The target is a bacterial deoxyribodipyrimidine photo-lyase.

Target sequence: MKAAVVLFNRDLRVHDNPALASAARCEQVVPLFVLDDAILGSRFAAPNRLAFLLDSLRDLDESLGDRGARLVIRRGDPVKEAIGVAKDAGATEIHVSADYSAFARARERRLSEACEHERLELQIHPGVTVVPPGDLTP

Starting minibinder sequence: MSEEIERVIRRFLSEEERANIMRFANGALIVRLGNMVVAIFREGNRYEAVVLNGDPDDPKFREFARAVERALQ

Predicted starting complex, target first:
Amino acid sequence: MKAAVVLFNRDLRVHDNPALASAARCEQVVPLFVLDDAILGSRFAAPNRLAFLLDSLRDLDESLGDRGARLVIRRGDPVKEAIGVAKDAGATEIHVSADYSAFARARERRLSEACEHERLELQIHPGVTVVPPGDLTP
Amino acid sequence: MSEEIERVIRRFLSEEERANIMRFANGALIVRLGNMVVAIFREGNRYEAVVLNGDPDDPKFREFARAVERALQ
């Protein structure tokens, strides 16, 4: 049985999501979002931005439920948590959407190094760069 | 599926806050606690509460967090 983790960061949707579509070719998919300390300490301190994030996570979990999955929420370092969740699930692959922010690029490099070390395949898919999740409110 | 954590936290929540508990896979919960937003995570055989928005030194949160940490004891 082949399993994959999908690490959501900015693209919190199931429709037209290349990372999710590719991971779904595995028999088991673990959809994961990580509440990291940088998000908790800086980007989502404002109540409106946190409320928008929580609404987005609720909608994502419901959409995943329609496909027989449930969203896993972790707290901590996204790289460490993704590796840990992958190992716990017996997953051999981690899928992410590309993100052009400096923060996301640094995380992506760390994730790539960690996956190589742990013998996990990292697949980075074309991302949709429309607006950051915290800026989806006009 | 242990509902012990939900029983423990319900006494701290208003009826509206109870109705709006967000539940995710692996037992994670997100709730409103007065003016605060709090996440609850299961780590092995214990729970941990973390403030997502609000003052982590607020006495209401401290009492809530203590109850969460004791939920499986």

All structures and outcomes described here are computed predictions, and none has been measured in an experiment.

## Trial 1: N26V

What happens when valine replaces Asn26 in a binder loop?

Prediction: N26V is expected to be a weaker binder than the starting sequence, which remains the working design. Asn26 only grazes target Val72, Ile73 and Arg74, yet the variant cannot be placed reliably on the target. Asparagine may support a loop shape that valine adopts less easily.

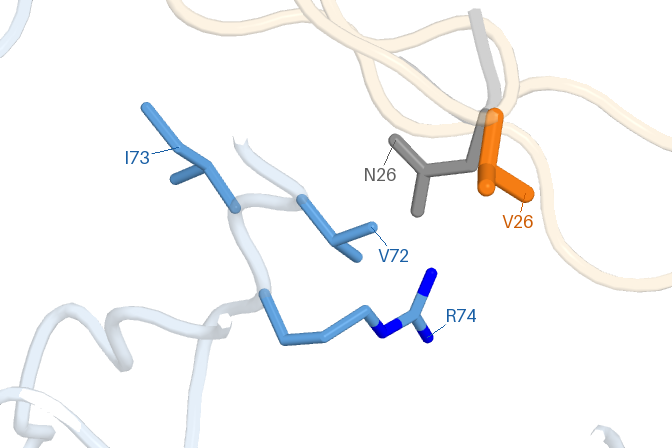
N26V is shown near target Val72, Ile73 and Arg74, with the old side chain gray, the new one orange and target residues blue. Throughout, dashed lines are the polar contacts of just the one model drawn; only those that persist from model to model count as bonds in the text.

## Trial 2: R23N

How does exchanging Arg23 for asparagine in the binder's first strand affect the design?

Prediction: With R23N, predicted binding is stronger, and the variant becomes the working design. Both residues make a backbone hydrogen bond to target Arg70, so the contacts do not explain the gain.

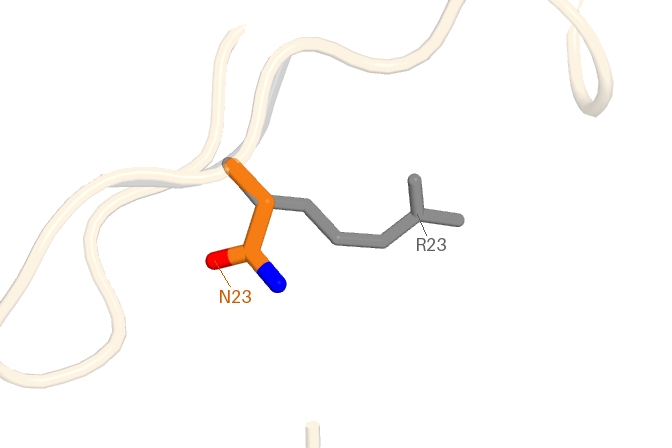
R23N is shown with no target residue near enough to draw.

## Trial 3: L52I

Does it matter whether binder position 52, in the fourth strand, holds leucine or isoleucine?

Prediction: L52I is superior by the score and is kept. Either side chain rests against target Leu35, but contacts shift elsewhere. Binder Glu48 gains a salt bridge to target Arg75 and binder Asn53 meets target Leu50, while binder Glu43 loses its salt bridge to target Arg74. Branching closer to the backbone may adjust how the sheet sits.

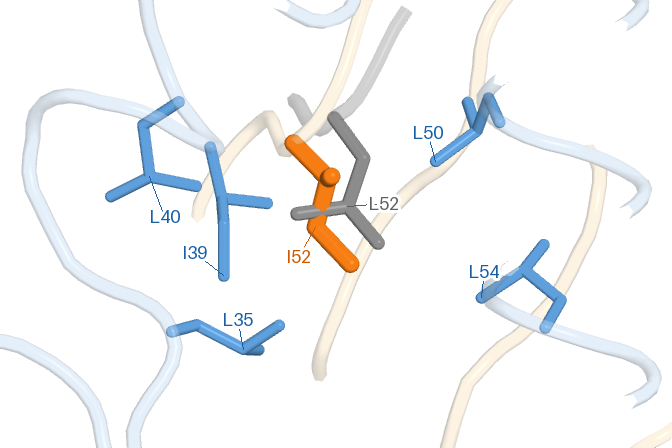
L52I is shown among target Leu35, Ile39, Leu40, Leu50 and Leu54.

## Trial 4: F24R, F41W and E48D

What follows when three binder strands change together through F24R, F41W and E48D?

Prediction: The combination is expected to be a much weaker binder and is dropped. In the working design, Phe24 contacts target Leu57, Asp61, Leu71 and Ile73, Phe41 lies against target Ile73, Arg74 and Arg75, and Glu48 pairs with target Arg75. The variant has no dependable bound arrangement. Putting a charge in the largely hydrophobic site of Phe24 could be costly, but this trial cannot separate the substitutions.

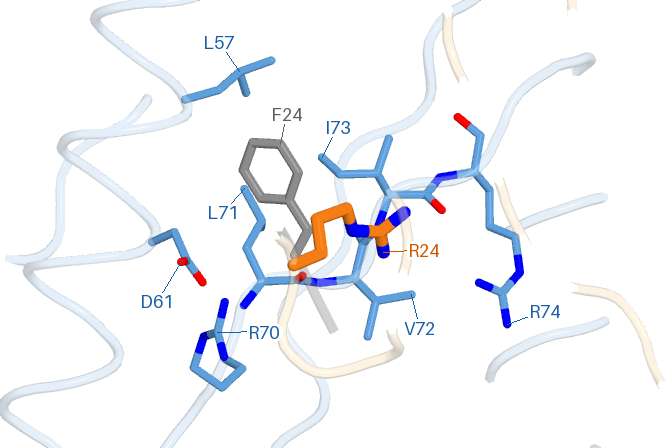
F24R is overlaid on the earlier design's pose, near target residues including Leu57, Asp61, Leu71 and Ile73.

## Trial 5: I30A

What is the effect of shortening Ile30, in the binder's second strand, to alanine?

Prediction: I30A makes predicted binding far weaker, so Ile30 stays. Isoleucine sits against target Leu54, whereas the alanine variant yields no trustworthy complex. A lone methyl group is probably too short to maintain that hydrophobic contact.

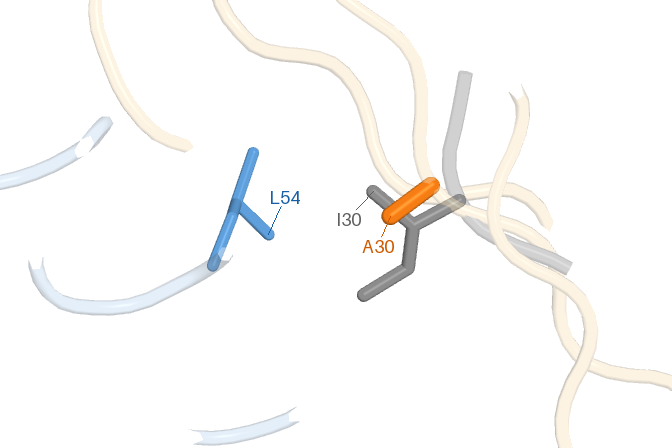
I30A is shown beside target Leu54.

## Trial 6: F24I

How does the binder fare with isoleucine in place of its first-strand Phe24?

Prediction: F24I is far inferior by the score and is set aside. The phenyl ring spans target Leu57 and Asp61 on a helix and the nearby Leu71 and Ile73. With isoleucine, the binder's placement becomes uncertain. Both residues are hydrophobic, which suggests that the ring's size and flat shape matter.

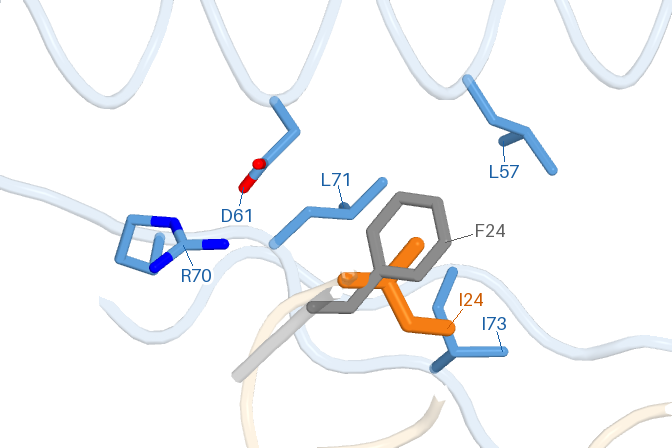
F24I is laid onto the earlier design's pose beside target Leu57, Asp61, Arg70, Leu71 and Ile73.

## Trial 7: F41Y

What does adding a hydroxyl to Phe41, in the binder's third strand, do?

Prediction: F41Y is expected to be a much weaker binder, and the working design is unchanged. Phenylalanine touches target Ile73, Arg74 and Arg75, while tyrosine retains only Arg75. Binder Glu48 also loses its salt bridge to that arginine. The longer, more polar side chain may fit poorly against this target strand.

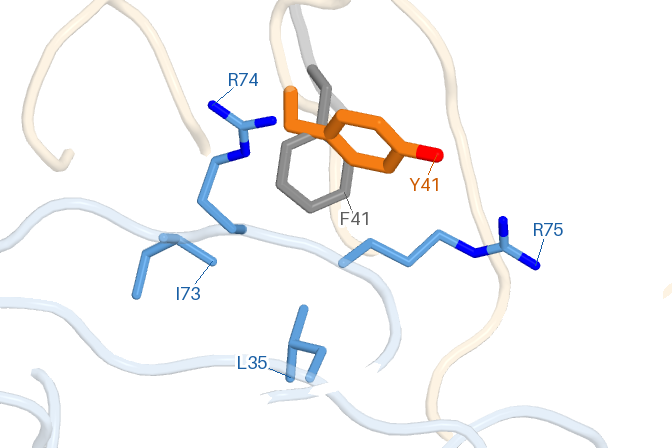
F41Y is shown with target Leu35, Ile73, Arg74 and Arg75.

## Trial 8: I52S

What happens if a small, polar serine replaces binder Ile52?

Prediction: Predicted binding is far weaker with I52S, so isoleucine is retained. Its contact with target Leu35 gives way to faint contacts with target Leu40 and Leu50. Elsewhere, binder Phe41 reaches target Leu35, and binder Asn26 meets target Val72 and hydrogen-bonds to the backbone of target Ile73. These additions apparently cannot make up for the lost hydrophobic bulk.

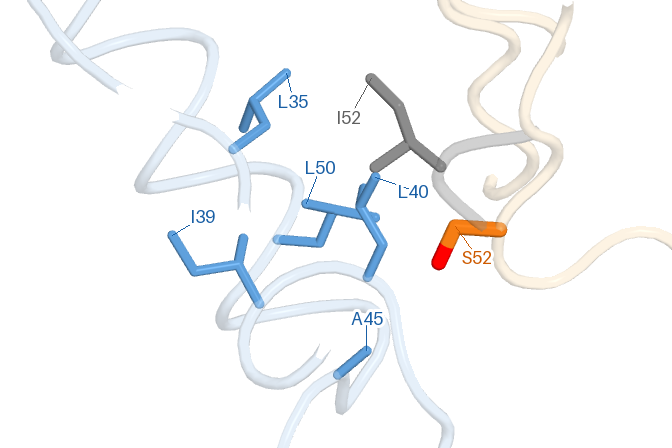
I52S is shown among target Leu35, Ile39, Leu40, Ala45 and Leu50.

## Trial 9: I30L

How does leucine compare with its isomer isoleucine at binder position 30?

Prediction: I30L is far inferior by the score and is not kept. Isoleucine's contact with target Leu54 becomes a light brush against target Leu35, Leu54 and Leu57, although binder Asn26 gains contact with target Val72 and a hydrogen bond to the backbone of target Ile73. The site seems sensitive to shape, and isoleucine's branching also tends to suit strands.

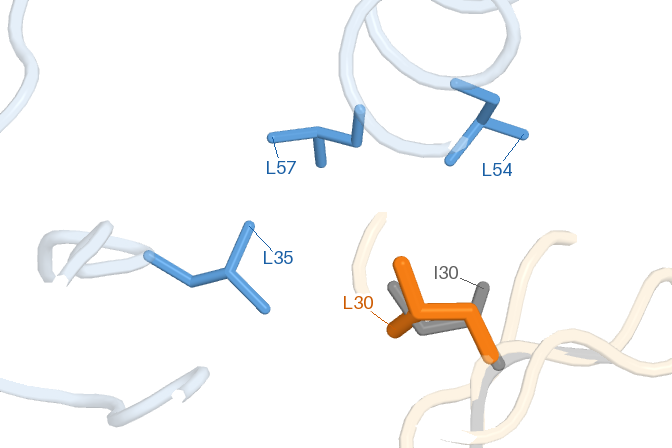
I30L is shown near target Leu35, Leu54 and Leu57.

## Trial 10: F41W

What does tryptophan do at binder position 41 when it is the only substitution?

Prediction: F41W gives much weaker predicted binding and is discarded. Like phenylalanine, tryptophan lies against target Arg74 and Arg75, but it trades packing against target Ile73 for a hydrogen bond to that residue's backbone. The salt bridge from binder Glu48 to target Arg75 disappears. The larger ring may disturb more than its hydrogen bond repays.

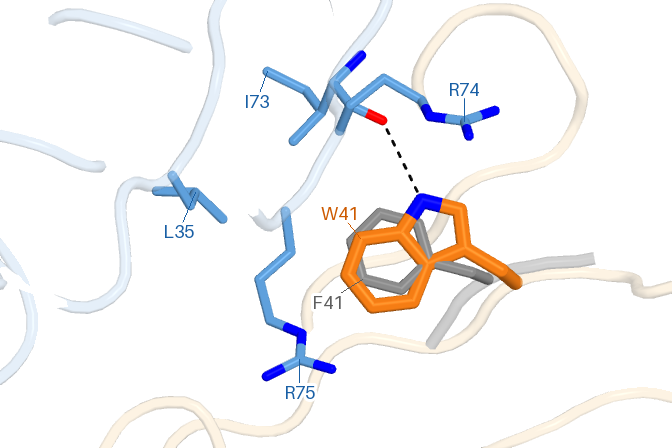
F41W is shown alongside target Leu35, Ile73, Arg74 and Arg75.

## Trial 11: F24Y, E48K and V50A

How does the binder respond to F24Y in its first strand, with E48K and V50A in its fourth?

Prediction: This variant is expected to be a far weaker binder, and none of its substitutions is kept. Previously, binder Phe24 sits among target Leu57, Asp61, Leu71 and Ile73, while binder Glu48 and Val50 engage target Arg75. Afterward, no reliable bound position emerges. An added hydroxyl, a positive charge facing arginine and a shortened side chain could each contribute, but their effects are not isolated.

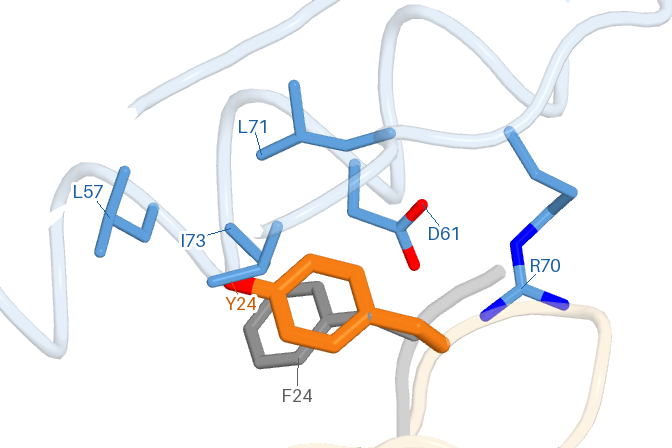
F24Y is superimposed on the earlier design's pose with target Leu57, Asp61, Arg70, Leu71 and Ile73.

## Trial 12: L13F, M22L and F41L

What comes of combining L13F in a binder loop with M22L and F41L in its strands?

Prediction: Predicted binding is stronger, and all three substitutions enter the working design. Binder position 13 has no consistent target contact before or after. Binder Leu22 keeps methionine's contacts with target Leu54 and Arg58, while binder Leu41 retains target Ile73 and Arg75 but gives up Arg74. Binder Val50 gains contact with target Leu40. The surfaces may fit more closely, though no single substitution can take the credit.

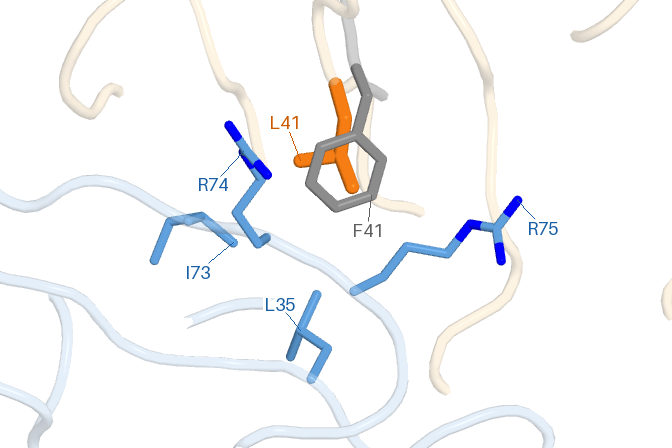
F41L is shown near target Leu35, Ile73, Arg74 and Arg75.

## Trial 13: L41Y

How does tyrosine fare at binder position 41 in this working design?

Prediction: L41Y is far inferior by the score, so leucine stays. Leucine contacts target Ile73 and Arg75, whereas the tyrosine variant cannot be positioned with confidence. Together with F41Y, this suggests that the site poorly accommodates a long ring with a polar tip.

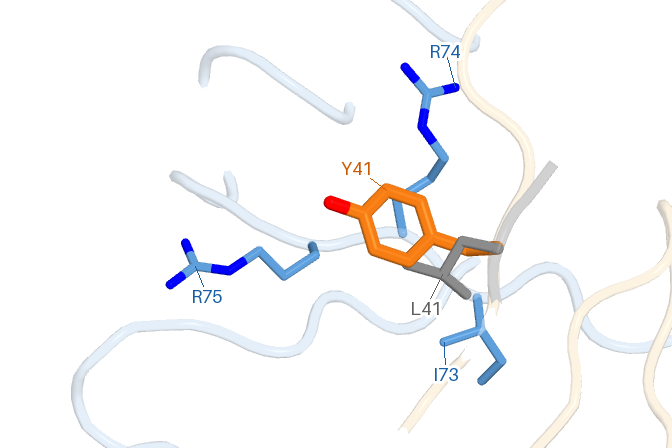
L41Y is shown beside target Ile73, Arg74 and Arg75.

## Trial 14: I30R

What happens when binder Ile30 becomes a long, charged arginine?

Prediction: I30R is expected to be a much weaker binder and is rejected. In place of a complex with isoleucine against target Leu54, there is no convincing arrangement. Burying a charge beside leucine is probably unfavorable, and the alanine and leucine results suggest that losing isoleucine's shape is costly in itself.

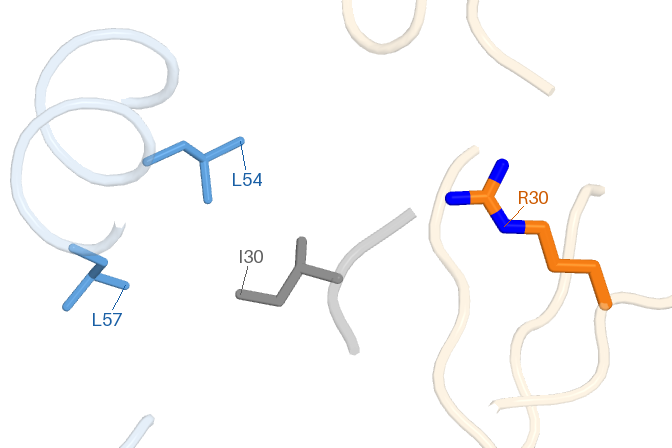
I30R is overlaid on the earlier design's pose near target Leu54 and Leu57.

## Trial 15: L41M

What does exchanging binder Leu41 for unbranched methionine do?

Prediction: With L41M, predicted binding is far weaker, and Leu41 remains. Methionine keeps target Ile73 and Arg75 and adds Arg74, while binder Ile52 gains target Leu40. These contacts do not explain the decline, although holding a more flexible side chain in place may carry a cost.

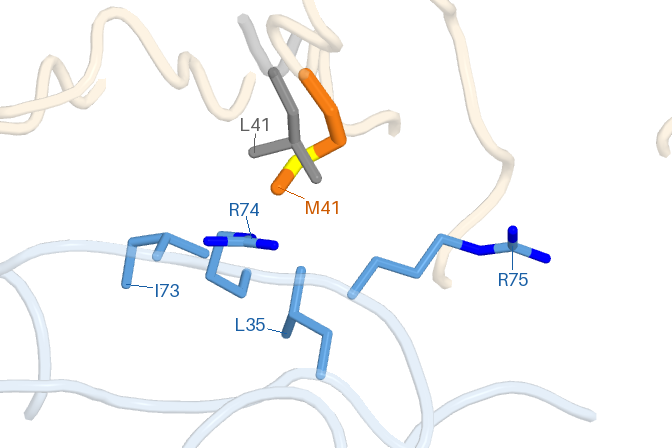
L41M is shown with target Leu35, Ile73, Arg74 and Arg75.

## Trial 16: L22K

How does lysine compare with Leu22 in the binder's first strand?

Prediction: L22K is far inferior by the score and is not adopted. Leucine rests against Leu54 and Arg58 on the target helix, but the lysine variant has no well-defined placement. Its positive charge may be repelled by the arginine and poorly suited to a spot that accepts nonpolar methionine or leucine.

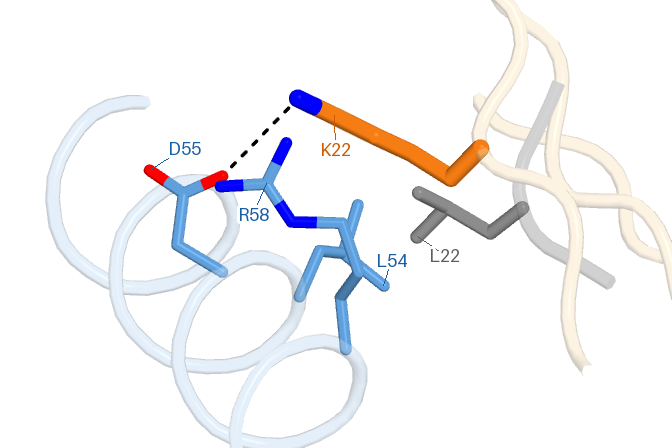
L22K is shown beside target Leu54, Asp55 and Arg58.

## The resulting design

The best design comes from trial 12 and carries L13F, M22L, R23N, F41L and L52I. It is expected to be a much stronger binder than the starting sequence, and its interface is predicted with confidence.

Final sequence: MSEEIERVIRRFFSEEERANILNFANGALIVRLGNMVVAILREGNRYEAVVINGDPDDPKFREFARAVERALQ

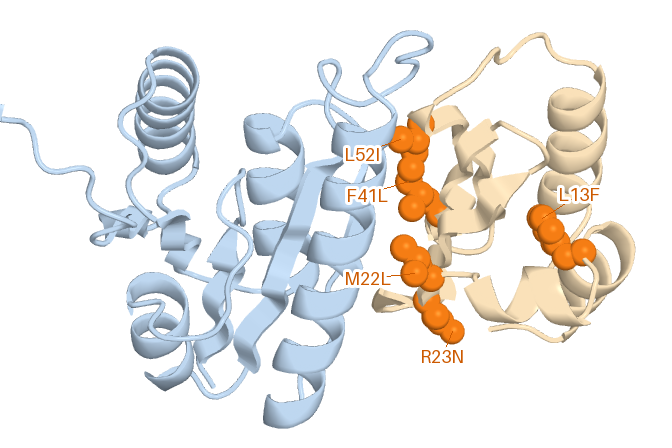
The whole final complex is shown with the target pale blue, the binder pale orange and side chains that differ from the start as orange spheres.

## What the predictions favor

The predictions favor a binder sheet with a closely fitted hydrophobic face. Its first strand makes backbone hydrogen bonds from Asn23 to target Arg70 and from Ala25 to target Leu71. On that strand, phenylalanine is preferred at position 24, among target Leu57, Asp61, Leu71 and Ile73, and a nonpolar residue such as leucine at 22, against target Leu54 and Arg58.

Across the binder's other strands, the favored residues are isoleucine at 30 against target Leu54, isoleucine at 52 against target Leu35, and leucine or phenylalanine at 41 against target Ile73 and Arg75. Binder Glu48 and Val50 also engage target Arg75, though neither is varied alone.

The predictions argue against positive charge at binder positions 22 and 30, small side chains at 30 and 52, valine at 26, and tyrosine, tryptophan or methionine at 41. Even the hydrophobic substitutions F24I and I30L sharply weaken predicted binding, so this target appears to need the matching side-chain shape as well as nonpolar character.